Reshaping a minibinder against a DUF6630 protein

Let us begin with a tryptophan. It sat on a strand of our target, a DUF6630 domain-containing protein from the Telluria group, just past a loop crowded with acidic side chains. The starting design, a minibinder of 64 residues, reached that tryptophan with a loop, while its first helix ran from a largely hydrophobic patch of the target to the acidic loop.

The target sequence: MTTPRDIGASSDNQTGQVSESDAFARWLELISGTPELAEQARSAVDDSETMPEFFSLMEALASIRLAVQADIKDDETFEEMMLAMCGTRQLPAPDLPDEPPQGPARISVLLDTLLEHAPRFGKRMIVLDDEDDSWNVVLVDEQQGDEFLRLCEQLGVGIMEQDQWQ

The starting binder: MEYDPTTPRGRFAAERERHRRRRIRRAAEKFGLDEDDPRDRELIEEALRTKRGIELMERELERR

Backbone model:
Amino acid sequence: MTTPRDIGASSDNQTGQVSESDAFARWLELISGTPELAEQARSAVDDSETMPEFFSLMEALASIRLAVQADIKDDETFEEMMLAMCGTRQLPAPDLPDEPPQGPARISVLLDTLLEHAPRFGKRMIVLDDEDDSWNVVLVDEQQGDEFLRLCEQLGVGIMEQDQWQ
Amino acid sequence: MEYDPTTPRGRFAAERERHRRRRIRRAAEKFGLDEDDPRDRELIEEALRTKRGIELMERELERR
């Protein structure tokens, strides 16, 4: 029996870039944080077509509490998913303000809260930009934050900086 | 750049472009602006740089 040679093992660019398929797999691993969560994420994404739309990708990740996906005005869902995302990673819940504003302004406060909370536990909050009316938020290990951002650039995943959260 | 639908980059970029075009059109309609007028387009694009920019632009116009 001849064993097929893994022809797809080498990248087209050995100077530090990987194929988009490998980049996507690594991107998903970094969002997940552990091998167990990475397997759940791969399974959730594999239930869709081979190359999902970004919206469907984030919906799948949110369904297993790895990410926040919430309508821009849905502050209650945003908070609920933010807390679930922390809980999935066994992180303490952030300290929430006593009298937050309502609606979209509350989400701005929650983003600022999580931005300051996550590094205490070695995580980095990253807000992904779909150019649409939803928030998409993930946590990655602080040490892997720059790698994750490079993968986003390679994969064409948009990023929002703090000055764009208003 | 060309969007290759067999790759994540191509699909994500195409999706974002569709969303952006829709948001620009909706903002122009909402505020009575012409998306093909360079000044109006610049106002719309500034509002779209943040998630809340359209809401803030509405508040500014309602102040008269």

However believable they may seem, all the structures and binding effects here were computed, and none was measured. In each round, a script made one swap in the best binder so far, which I will call the parent.

Round 1. Arginine 9 to leucine made the modelled interaction far weaker. In the parent, Arg9 sat near the start of the binder's first helix, where it hydrogen-bonded to the backbone of target Glu153 and Gln154, leaned on Leu155, and bonded to Glu20 through its own backbone. The variant could not be placed reliably on the target, so there were no new contacts to inspect. Perhaps a branched, greasy side chain fitted poorly beside those polar backbone groups. The parent stayed.

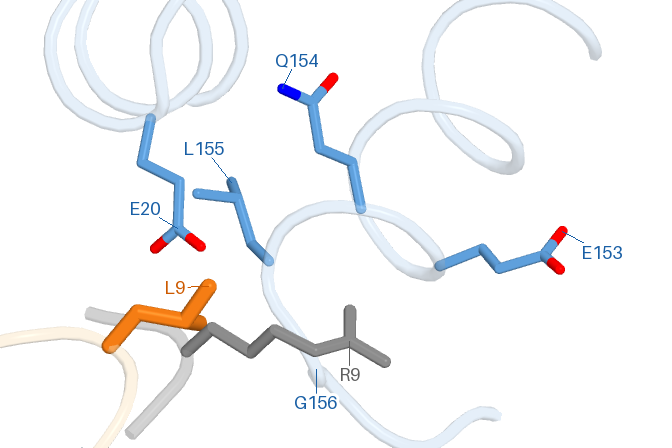
Binder arginine 9 (gray) to leucine (orange), with the variant laid onto the parent's pose and target Glu20, Glu153, Gln154 and Leu155 in blue. Throughout, dashed lines are the polar contacts of just the one model drawn; some don't hold up in repeat predictions, and the text doesn't count them.

Round 2. Arginine 9 to lysine left the modelled interaction about where it was. Lys9 gave up the arginine's hydrogen bonds, but it formed a backbone-to-backbone bond with target Leu155 and rested against Leu155 and Gly156. Lysine is also long, flexible and polar at its tip, which may be why it was accommodated. With no gain, the swap was set aside.

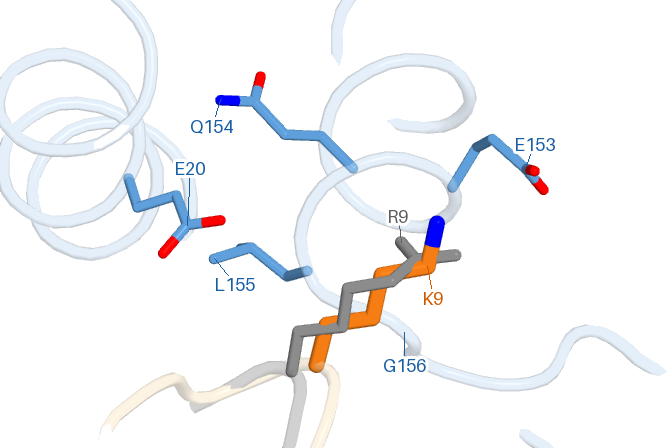
Binder arginine 9 to lysine, beside target Glu20, Glu153, Gln154, Leu155 and Gly156.

Round 3. With phenylalanine 12 to methionine, the modelled interaction held roughly steady. On the first helix, Phe12 had nestled against target Phe54, Leu57 and Val157. Met12 kept Phe54 and otherwise met Met51, Glu53 and Gly156, while some contacts of binder residues 8 and 9 shifted. A flexible hydrophobic chain could apparently stand in for the ring, but it was not carried forward.

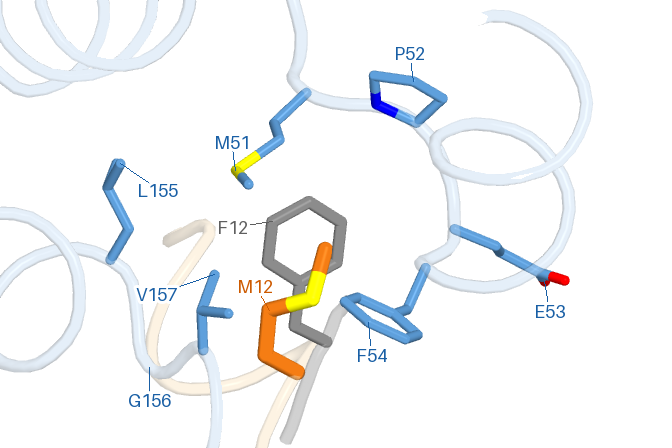
Binder phenylalanine 12 to methionine, among target Met51, Glu53, Phe54, Gly156 and Val157.

Round 4. Arginine 16 to tyrosine weakened the modelled interaction greatly. Arg16, a turn further along the helix, had lain against target Asp130 and Glu131 and hydrogen-bonded to the backbone of Gly156. No trustworthy arrangement of the complex emerged with tyrosine, and the swap was dropped. My inference is that a stiff, neutral ring was a poor substitute for a flexible, positive chain at the edge of the acidic loop.

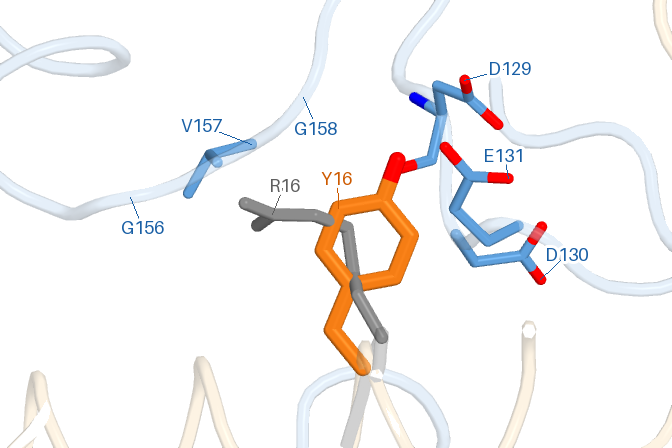
Binder arginine 16 to tyrosine, overlaid on the parent's pose near target Asp130, Glu131 and Gly156.

Round 5. Histidine 19 to lysine brought no real change in the modelled interaction. Both side chains reached from the first helix to target Glu131 and Asp132. The histidine had hydrogen-bonded to the backbone of Asp130, whereas the lysine made a salt bridge with Asp132. One polar contact seems to have paid for the other, and the parent kept His19.

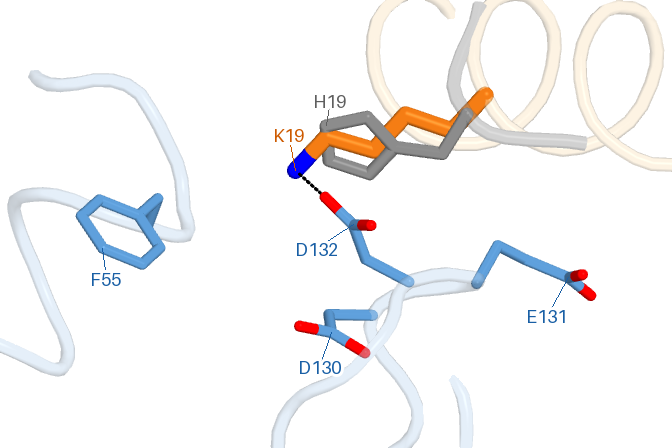
Binder histidine 19 to lysine, with target Phe55, Asp130, Glu131 and Asp132.

Round 6. After arginine 9 to glutamate, the modelled interaction was much weaker. The prediction gave no dependable placement, so nothing could be compared with the arginine's bonds to target Glu153 and Gln154. A carboxylate would plausibly be unwelcome near backbone carbonyl oxygens and the target's acidic Glu20 and Glu153. Arg9 remained.

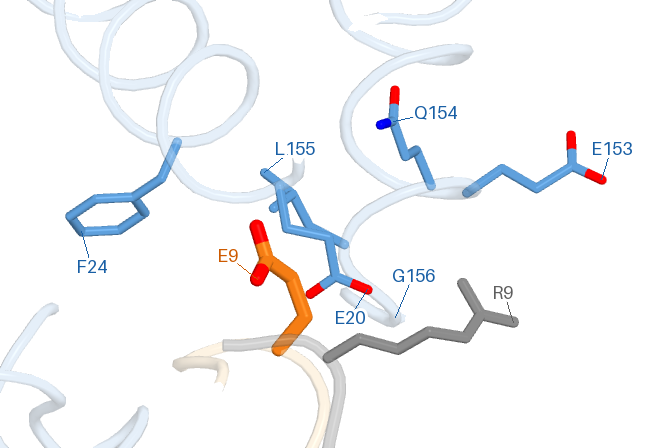
Binder arginine 9 to glutamate, superimposed on the parent's pose by target Glu20, Phe24, Glu153, Gln154 and Leu155.

Round 7. Arginine 23 to isoleucine gave a far weaker modelled interaction. From the first helix, Arg23 had formed salt bridges with target Glu131 and Asp133 and lain across Asp132. The variant's position on the target was too uncertain to read. Isoleucine is short and uncharged, so the likely cost was the loss of charge pairing with the acidic loop. The swap was discarded.

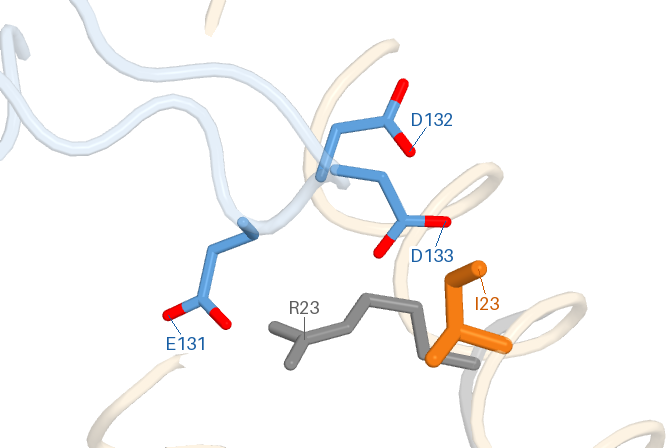
Binder arginine 23 to isoleucine, laid onto the parent's pose next to target Glu131, Asp132 and Asp133.

Round 8. Proline 8 to methionine made the modelled interaction far stronger. At the start of the first helix, Pro8 had touched target Phe24, Met51 and Leu155. Met8 kept those partners, added contact with Glu20, and hydrogen-bonded to that glutamate through its backbone. Proline lacks a backbone NH, so the swap supplied a donor as well as a longer hydrophobic side chain, and either may have helped. Other contacts moved too: binder Thr50 gained a hydrogen bond to target Gln166, and binder Arg18 lost its salt bridge with target Glu53. This variant became the parent.

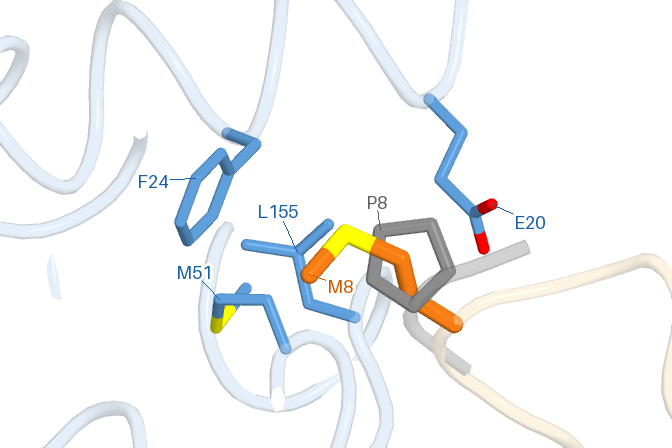
Binder proline 8 to methionine, with target Glu20, Phe24, Met51 and Leu155.

Round 9. Threonine 50 to phenylalanine made little difference to the modelled interaction. Here we moved to the binder loop after the second helix, where Thr50 had touched target Gln164 and Gln166 and hydrogen-bonded to the latter's backbone. Phe50 lost that bond and lay against Asp163 and Gln164, while binder Arg49 regained a backbone hydrogen bond to Gln164. The changes may simply have cancelled, and Thr50 was retained.

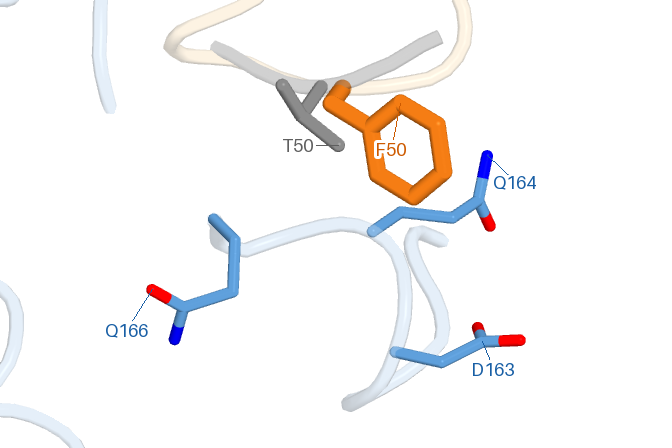
Binder threonine 50 to phenylalanine, alongside target Asp163, Gln164 and Gln166.

Round 10. With lysine 51 to arginine, the modelled interaction stayed much the same. In the same loop, Lys51 had tucked against target Ile72, Met160 and Trp135, our opening tryptophan. It also hydrogen-bonded to the backbone of Asp132 and Ser134 and paired its own backbone with Gln164 and Gln166. Arginine preserved all this, added contact with Trp165, and moved the salt bridge from Asp130 to Asp129. Either long, positive side chain seemed to suit the spot, and the parent was unchanged.

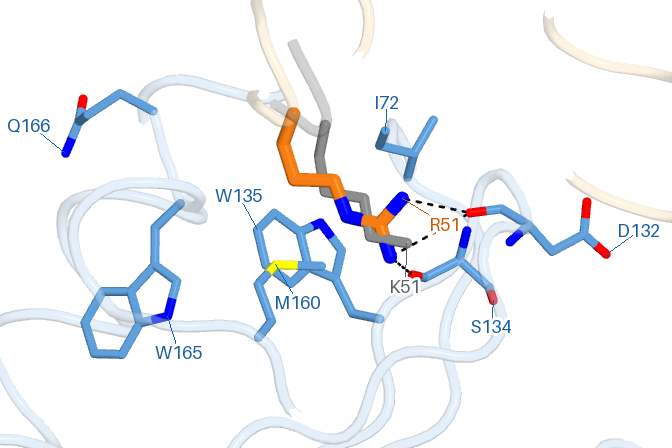
Binder lysine 51 to arginine, among target Ile72, Asp132, Ser134, Trp135, Met160 and Trp165.

Round 11. Arginine 22 to lysine left the modelled interaction essentially level. Arg22, on the first helix, had made a salt bridge with target Asp132, whereas Lys22 found no lasting partner. That bridge apparently contributed little. The swap was not kept.

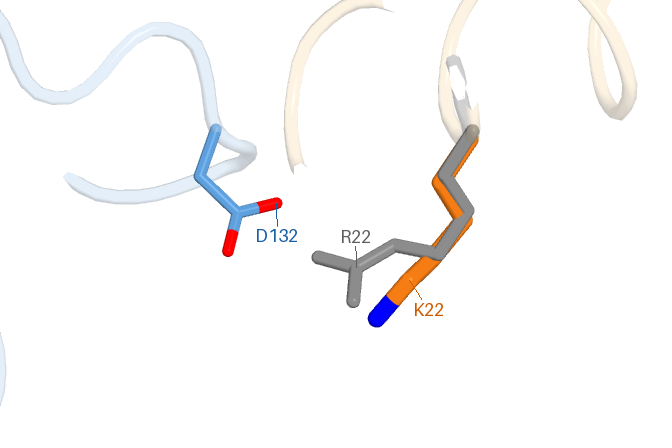
Binder arginine 22 to lysine, near target Asp132.

Round 12. On changing arginine 23 to tyrosine, the modelled interaction became much weaker. In this parent, Arg23 had lain against target Glu131 and Asp132 and formed a salt bridge with Asp133. Tyr23 merely rested on Asp133, and new salt bridges from binder Arg16 and Arg18 did not make up the difference. Together with the isoleucine result, this suggested that position 23 needed a positive charge with reach. The arginine stayed.

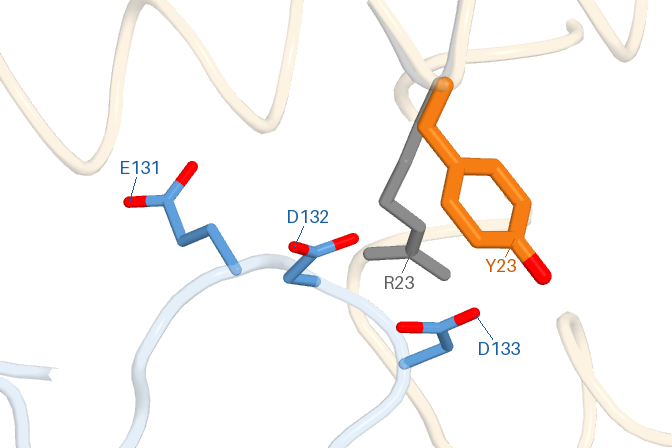
Binder arginine 23 to tyrosine, beside target Glu131, Asp132 and Asp133.

Round 13. Arginine 52 to tyrosine strengthened the modelled interaction. In the binder's loop, Arg52 had touched target Pro104, Ala105 and Gln166, with a backbone-to-backbone bond to Gln166. Tyr52 let go of Ala105 but kept the rest. It also settled against Ile72 and Trp135, hydrogen-bonding to the backbone of the former and to the tryptophan itself. A ring tipped with a hydroxyl probably suited this niche because it could cover hydrophobic surface while satisfying polar groups. The variant, carrying Met8 and Tyr52, became the parent.

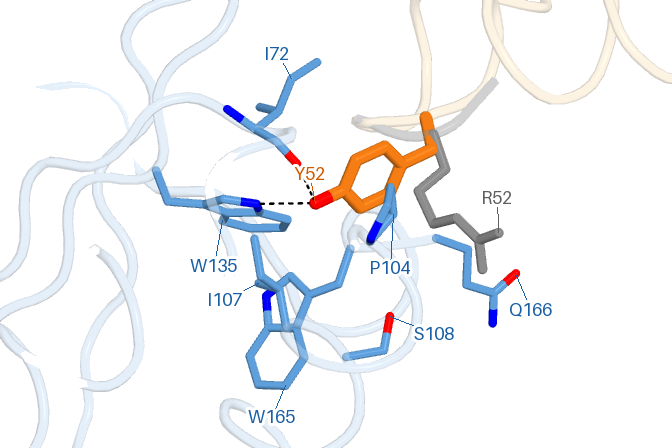
Binder arginine 52 to tyrosine, with target Ile72, Pro104, Ile107, Trp135 and Gln166.

Round 14. Arginine 22 to glutamate had no appreciable effect on the modelled interaction. The salt bridge with target Asp132 disappeared and Glu22 made no persistent contact, while binder Arg26 picked up a bridge to target Asp133. Even a reversed charge was tolerated here, right next to the sensitive Arg23, perhaps because the side chain could turn toward solvent. The parent kept Arg22.

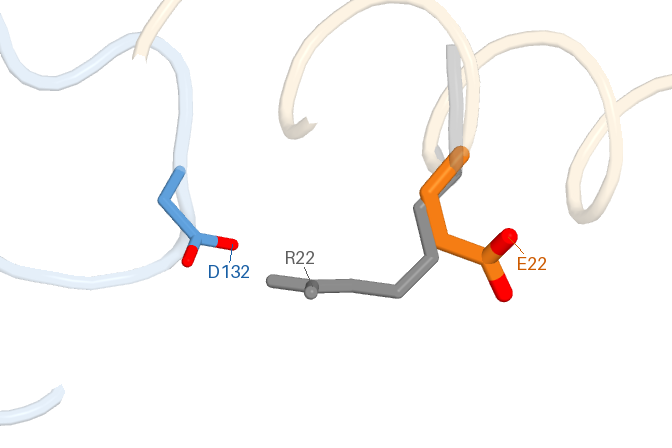
Binder arginine 22 to glutamate, near target Asp132.

Round 15. Phenylalanine 12 to methionine, now tried on the current parent, left the modelled interaction about as strong as before. Phe12 had contacted target Glu53, Phe54, Leu57, Gly156 and Val157, and Met12 retained only Phe54 and Gly156. Hydrophobic contact with Phe54, common to both methionine variants, may have been enough. Phe12 stayed in place.

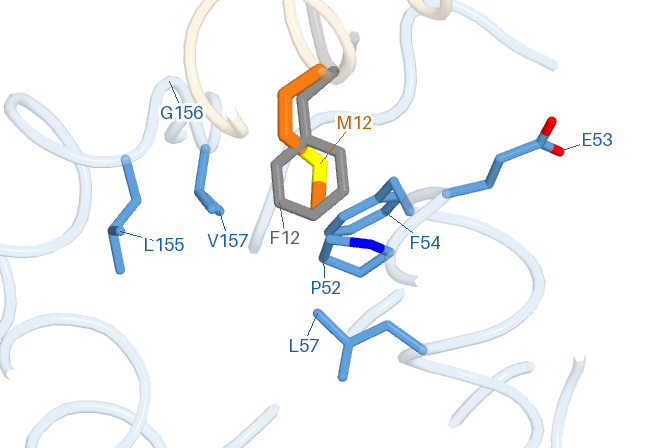
Binder phenylalanine 12 to methionine, among target Glu53, Phe54, Leu57, Gly156 and Val157.

Round 16. After arginine 9 to alanine, the modelled interaction was practically unchanged. Ala9 kept the backbone hydrogen bond to target Glu20 and still touched Leu155, but lost the bonds to Glu153 and Leu155 and the contact with Gly156. So, at least in this parent, neither length nor positive charge was required. Leucine and glutamate may have suffered from what they introduced, although they were tested before Met8 and Tyr52 arrived, and those could have cushioned the loss here. The swap was not adopted.

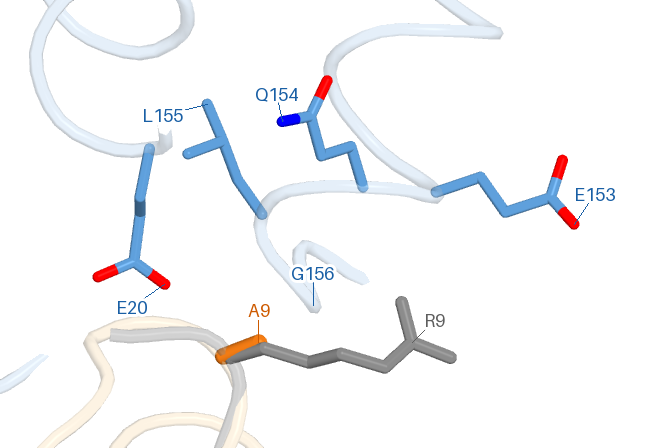
Binder arginine 9 to alanine, beside target Glu20, Glu153, Leu155 and Gly156.

The best design overall came from round 13. It combined proline 8 to methionine with arginine 52 to tyrosine, its modelled interaction was far stronger than that of the starting binder, and its interface was predicted with confidence.

The final sequence: MEYDPTTMRGRFAAERERHRRRRIRRAAEKFGLDEDDPRDRELIEEALRTKYGIELMERELERR

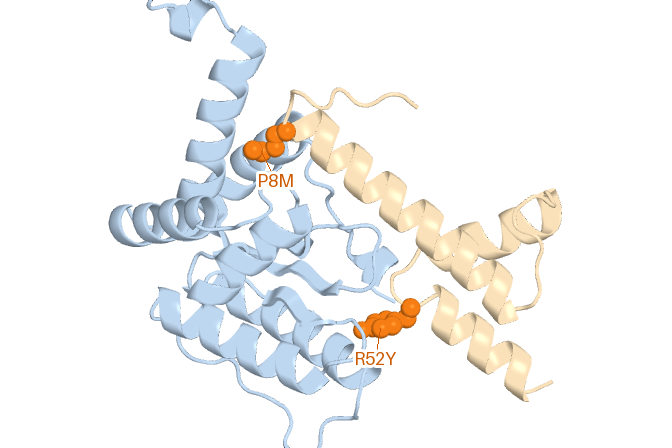
The whole final complex, with the target in pale blue, the binder in pale orange, and the changed side chains, Met8 and Tyr52, as orange spheres.

So what did this target want from a binder? At the start of the first helix, the predictions favored methionine over proline at position 8, offering a hydrophobic chain to target Phe24 and a free backbone NH to Glu20. Position 9 accepted arginine, lysine or, in the later parent, alanine. Position 12 did about equally well with phenylalanine or methionine against target Phe54.

Along the target's acidic loop, the predictions favored arginine at binder positions 16 and 23, allowed histidine or lysine at 19, and were indifferent to the charge at 22. In the binder's loop, position 50 took threonine or phenylalanine, and 51 took either lysine or arginine, with its backbone paired to the target's C-terminal residues.

The choices to avoid, on these predictions, were leucine or glutamate at 9, tyrosine at 16, and uncharged replacements such as isoleucine or tyrosine at 23. The place where they favored tyrosine was position 52, where it could both lie against target Trp135 and hydrogen-bond to it.